User: The target is an antitoxin VbhA family protein from Hymenobacter.

Target sequence: MACSLFTPIPDELPAAERAARRKRQRHAEWGIAVARLGGTEPCRAIVQELQRYIDGEVSLQQLAGQDELPRPSARVLEATRQREEFSR

Starting binder: SLKKMLKRFEELMEEFLKDPGSFSESMIEKAKSPQEYAENMVLSGFAKMSEEAIKETYNALKEGVKKGYSFDQIIKIALIYPALLSNN

Folding the sequences together gives this model.
Amino acid sequence: MACSLFTPIPDELPAAERAARRKRQRHAEWGIAVARLGGTEPCRAIVQELQRYIDGEVSLQQLAGQDELPRPSARVLEATRQREEFSR
Amino acid sequence: SLKKMLKRFEELMEEFLKDPGSFSESMIEKAKSPQEYAENMVLSGFAKMSEEAIKETYNALKEGVKKGYSFDQIIKIALIYPALLSNN
């Protein structure tokens, strides 16, 4: 059904780094899924930028800061963290 | 369109918050259309987020649409909330 828009994560990377990249890829894919609700596919430029985020070349702060995007409140961040730990 | 994205996000959010147990990960691979796949991917992210995080994401998306953000910027807004729980 869905083809990956992103390059495969290299097998030779340390397990911790592979896990971190998989996690960032899940976040990027969710963001794309939200945009697809409106019937639009991501353009090449955003896919390339998200690829750099997945690879660890661009931090989340750098990604967000380029467009002055909204930041979640500290209360939301804490509530989300607690839910995630509980659901493991 | 952005309006379609926002309306559909709100509908999915309201449906999920009324009955979170109605979603299962198996629904993603059983999707019968690209739109249904995107919707199920969005629901999978809701299942990993607090109610506050989901609502704050919606409010951030709504503000972005009001400000005239592009679909690429919308992708970044949606990515921020799950990603800020990650340690680098």

All structures and outcomes here are computed predictions, with no binding measured.

The first trial makes S50D and L85H in the starting binder, our reference. Does binding go down?

Model: No, it is predicted to stay level. In a binder loop, Ser50's hydrogen bond to target Thr80 gives way to a salt bridge from Asp50 to target Arg75. In binder helix 5, Leu85 rests against target Leu77, Thr80 and Glu84, whereas the more polar histidine only grazes the target. Gain and loss may cancel. Neither edit is kept.

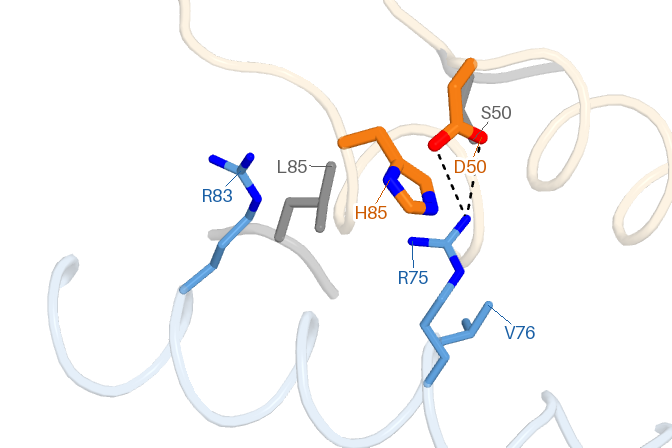
S50D and L85H near target Arg75, Val76 and Arg83, with the old binder laid onto the new pose, old side chains gray, new ones orange and target residues blue. Here and below, any dashes link polar atoms that lie close in one sampled model; the text follows the consensus of the predictions, so the two can differ.

User: Describe the effect of Y81F with L84V.

Model: None, as predicted. In binder helix 5, Phe81 keeps the tyrosine's contact with target Pro72 and adds Arg71. The shorter Val84 still meets target Pro72 and Leu77 but no longer reaches Leu60. Both positions remain hydrophobic, which may be enough here. The reference stands.

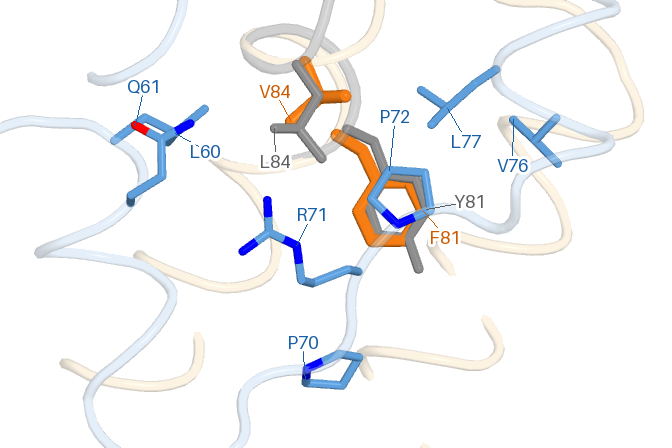
Y81F and L84V beside target Leu60, Arg71, Pro72 and Leu77.

User: How is binding affected by F16Y and A38W?

Model: It isn't, really, in the prediction. Binder position 16, in helix 1, has no steady target contact with either ring. In helix 3, Trp38 keeps the alanine's contact with target Arg36 and spreads onto Ala2 and Ala33. The extra coverage brings no evident benefit, and the edits are dropped.

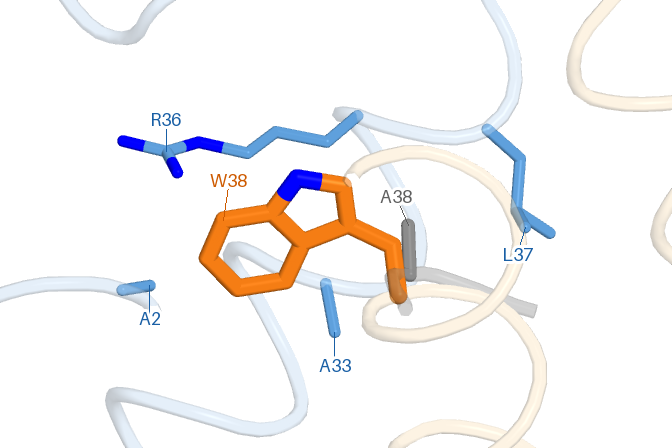
A38W beside target Ala2, Ala33, Arg36 and Leu37.

User: After E56D and Y81F, does binding go down?

Model: No, modelled binding holds steady. Glu56, in binder helix 4, hydrogen-bonds to target Ser73 and lies against Val76, while aspartate, a carbon shorter, only brushes them. Binder Phe81 lies along target Pro70, Arg71 and Pro72, which might compensate. The reference is unchanged.

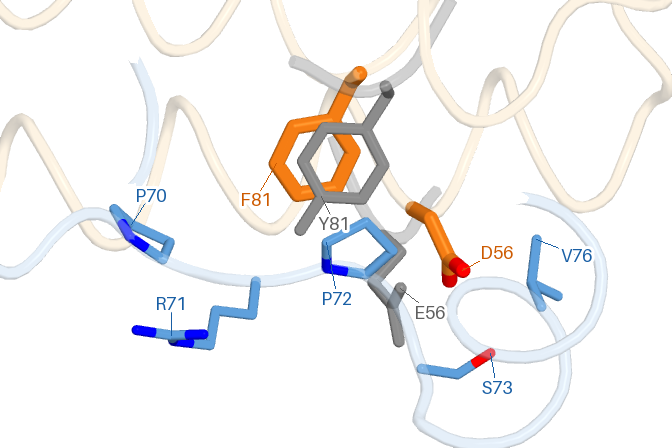
E56D and Y81F with target Pro70, Arg71, Pro72, Ser73 and Val76.

User: What is the effect of S50N with F71Y?

Model: None, by the prediction. Binder Asn50 loses the serine's hydrogen bond to target Thr80 and just skims Arg83. In helix 5, Tyr71 sits against target Ala35 and Thr40 as phenylalanine does, its added hydroxyl finding no steady partner on the target. Neither edit carries forward.

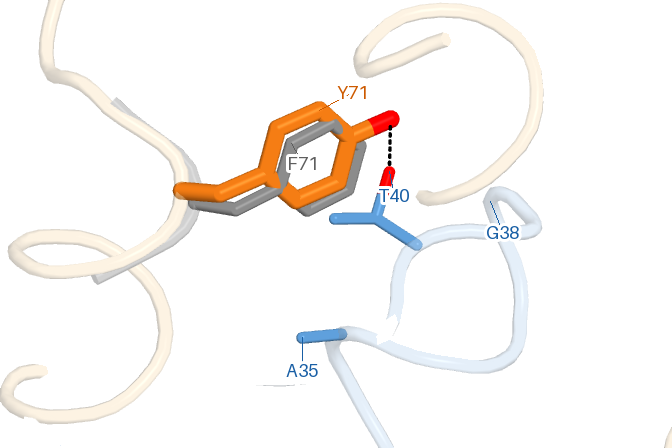
F71Y beside target Ala35, Gly38 and Thr40.

User: How do Q35R and Y81F affect binding?

Model: Hardly at all, as computed. Gln35, in binder helix 3, hydrogen-bonds to the backbone of target Leu37, whereas arginine makes no lasting contact. Binder Phe81 stays on target Pro72. This suggests the lost bond is dispensable. The reference stays.

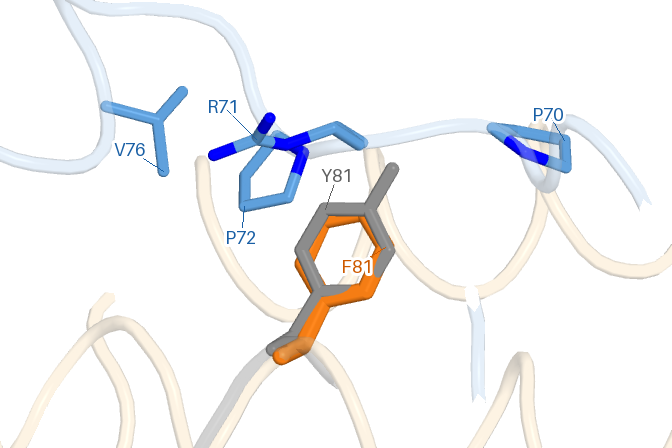
Y81F beside target Pro70, Arg71, Pro72 and Val76.

User: Does binding fall after A83L and L85F?

Model: No, it is expected to stay level. In binder helix 5, Leu83 meets the same target residues as alanine, His27 and Leu60, so there seems to be room but little to gain. Phe85 leaves the leucine's patch around target Leu77 for Arg75, and binder Glu56 loses its bonds to target Ser73. The pair is set aside.

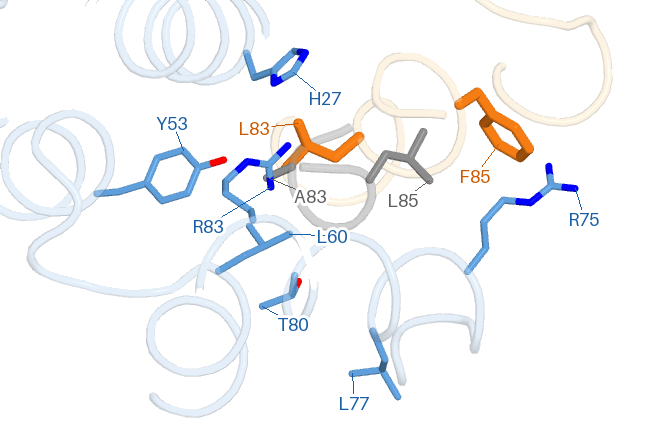
A83L and L85F with target His27, Leu60, Arg75 and Leu77.

User: Give a verdict on the effect of F16Y with M49E.

Model: None, in the prediction. Binder position 16 again makes no steady contact. Met49, in a binder loop, leans on target Trp30 and bonds through its backbone to Arg83, and glutamate does neither. New contacts elsewhere, including binder Val42 against target Trp30, may make up for that. The reference holds.

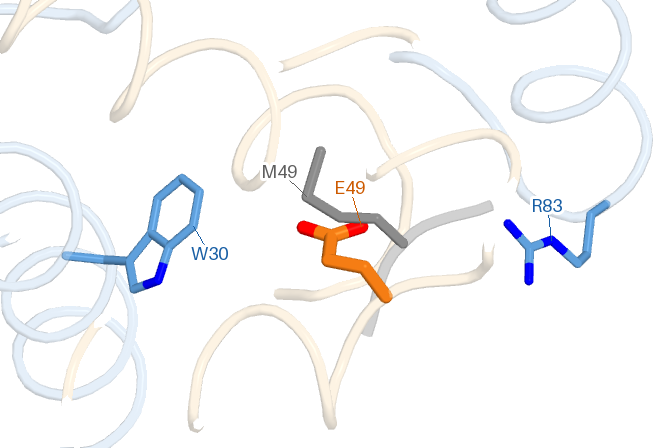
M49E near target Trp30 and Arg83.

User: How is binding affected by E56D and S86V?

Model: Not appreciably, as modelled. Binder Asp56 gives up the glutamate's contacts with target Ser73 and Val76, and Val86, in the binder's tail, gives up the serine's contact with target Lys23. Those contacts therefore look inessential in this design. Neither edit is kept.

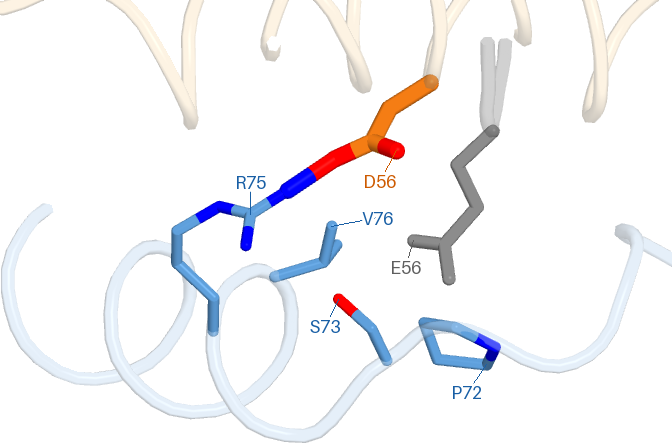
E56D near target Pro72, Ser73, Arg75 and Val76.

User: After Q35K and A47K, does binding drop?

Model: No, predicted binding stays level. Neither lysine, both in binder helix 3, settles against the target. Gln35's bond to the backbone of target Leu37 disappears, as does Ala47's faint touch on target Arg83, apparently at little cost. The starting binder remains the reference.

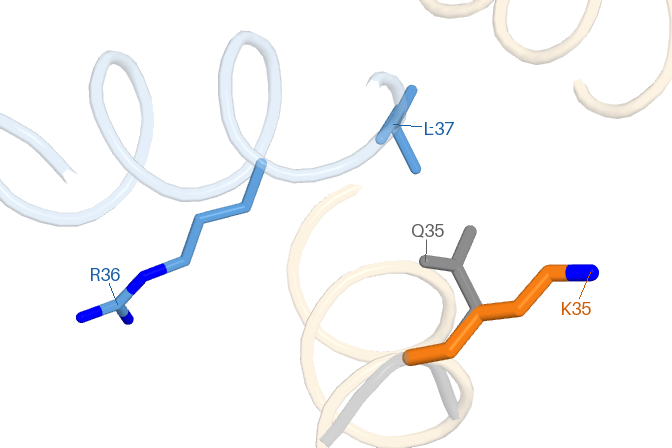
Q35K near target Arg36 and Leu37.

User: Describe the consequence of F71Q with Y81F.

Model: Improvement, according to the prediction. Binder Phe71 simply rests on target Ala35 and Thr40. Glutamine keeps the Ala35 contact and hydrogen-bonds to Thr40 and the backbone of target Glu41. Binder Phe81 touches target Arg71 as well as Pro72.

An amide can pair with this target loop's polar groups, which neither phenylalanine nor tyrosine does here. That is a plausible explanation, since earlier pairs containing Y81F stay level, but neither edit is tested alone. Both enter the new reference.

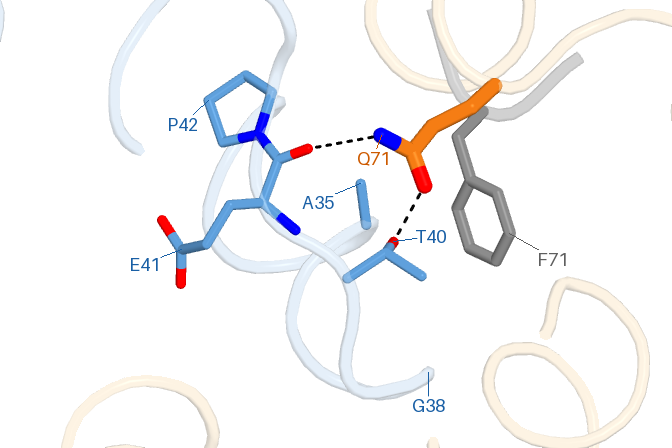
F71Q beside target Ala35, Thr40, Glu41 and Pro42.

User: How do R8A and L79A affect binding?

Model: They don't, really, as computed. In binder helix 1, Ala8 still touches target Leu37 as arginine does. In helix 5, Leu79 nestles among target His27, Ala28, Tyr53 and Leu63, while alanine scarcely reaches the target. Losing so much packing would usually hurt, and the contacts don't clearly explain the tolerance. The reference is unchanged.

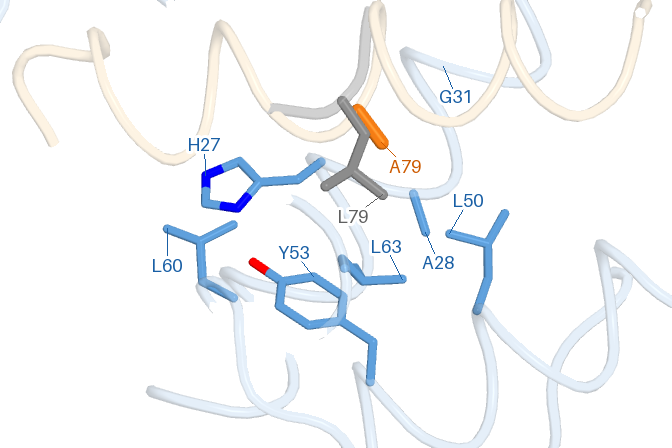
L79A among target His27, Ala28, Tyr53 and Leu63.

User: Does binding go down after V42M and F81H?

Model: Yes, it is predicted to go down. In binder helix 3, Met42 keeps the valine's backbone bond to target Trp30 and its contacts with Ala33, Val34 and Leu37, and adds packing against Trp30. However, binder Gln35 and Glu39 lose hold of target Leu37. Binder His81 keeps target Pro72 but loses Arg71. The longer methionine may shift its helix, or the polar histidine may suit the proline-rich loop less than phenylalanine or tyrosine does. Both edits are discarded.

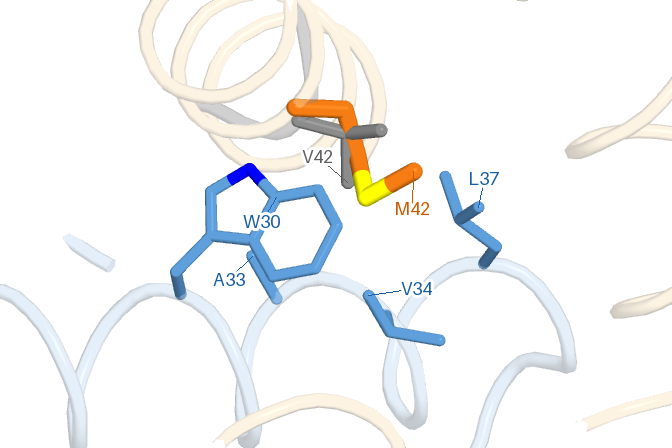
V42M beside target Trp30, Ala33, Val34 and Leu37.

User: What comes of M5W with A78L?

Model: Decline, as modelled. In binder helix 1, Trp5 meets target Val34 and Leu37 as methionine does, but binder Ser1 and Lys4 come away from target Gly38. In helix 5, Leu78 adds target Gly31 to the alanine's contacts with Trp30 and Val34. Either larger side chain could be wedging against this target helix, and the trial cannot separate them. The reference stays.

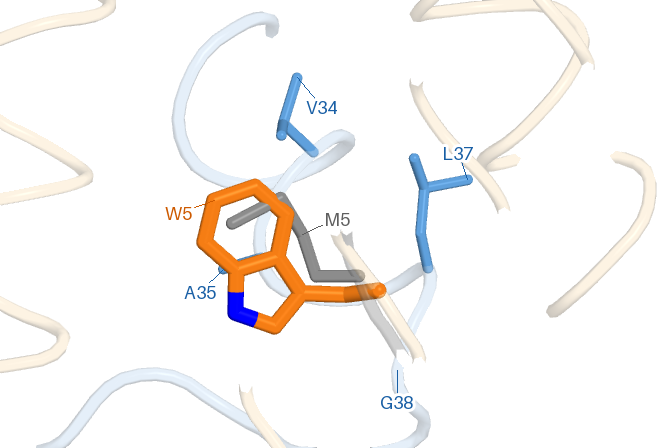
M5W beside target Val34, Ala35, Leu37 and Gly38.

User: How is binding affected by E56D and P82L?

Model: Positively, in the prediction. In the reference, binder Pro82 touches only target Trp30, whereas leucine also reaches His27. Replacing proline restores a backbone NH too, which may steady helix 5, and neighbouring Phe81 gains target Pro70. Binder Asp56 keeps the bond to the backbone of target Ser73 and the contact with Val76, but loses the bond to the serine's side chain.

Earlier pairs containing E56D stay level, which hints at a role for Leu82 without isolating it. Both edits join the reference.

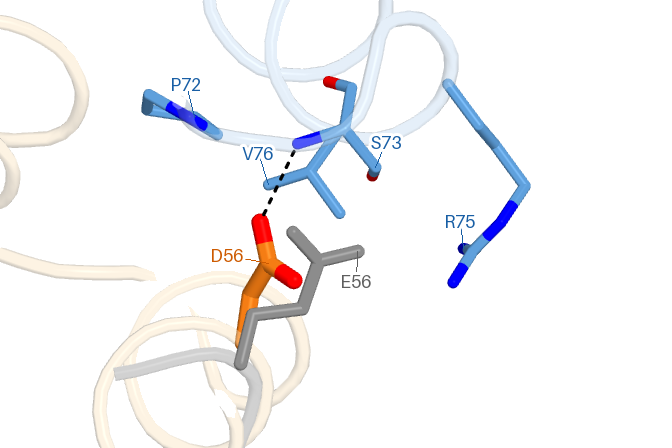
E56D beside target Pro72, Ser73, Arg75 and Val76.

User: After I77M and A78I, does binding go down?

Model: Yes, computed binding falls. In binder helix 5, Ile77 touches target Leu69 and Pro70, while methionine keeps only Pro70. Ile78 adds target Gly31 to the alanine's Trp30 and Val34, and binder Gln71 loses its bond to the backbone of target Glu41. Both trials that enlarge Ala78 fare worse, suggesting a tight space, though each includes another edit. Neither change is kept.

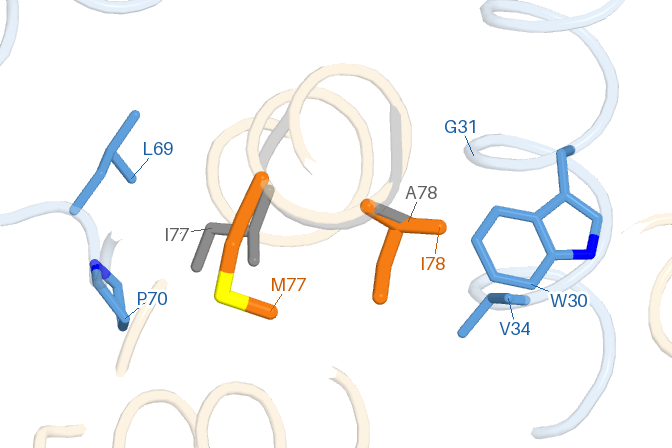
I77M and A78I with target Trp30, Gly31, Val34, Leu69 and Pro70.

User: Which design is best overall?

Model: The reference carrying E56D, F71Q, Y81F and P82L. It is predicted to be far better than the start, and its interface is modelled with confidence.

Final binder: SLKKMLKRFEELMEEFLKDPGSFSESMIEKAKSPQEYAENMVLSGFAKMSEEAIKDTYNALKEGVKKGYSQDQIIKIALIFLALLSNN

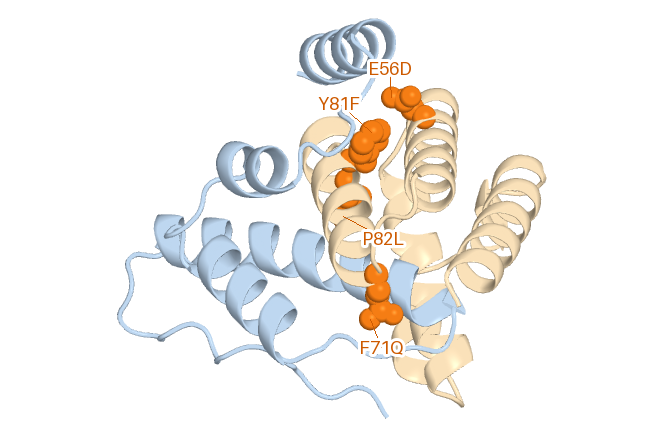
The whole final complex, with the target pale blue, the binder pale orange and side chains that differ from the start as orange spheres.

User: What does this target want from a binder?

Model: The predictions favor a largely hydrophobic helix 5 at the centre of the interface. Binder Ile75, Ala78 and Leu82 lie along the target helix bearing His27, Trp30 and Val34, while binder Ile77, Phe81 and Leu84 cover the target loop from Leu69 to Pro72. Nonpolar Met5, Phe9 and Val42, from the binder's other helices, gather around target Val34 and Leu37.

Polar contacts complete the favored design: binder Gln71 bonds to target Thr40 and Glu41, binder Asp56 bonds to target Ser73, and binder Lys76 and Glu52 form salt bridges with target Glu49 and Arg75, respectively.

With the caution that every edit comes paired, the predictions favor an amide at binder position 71, a small residue at 78, phenylalanine at 81 and leucine over proline at 82. They show no gain from the pairs that add charge at 35, 47, 49 or 50. They disfavor V42M with F81H, and a bulkier residue at 78 alongside M5W or I77M.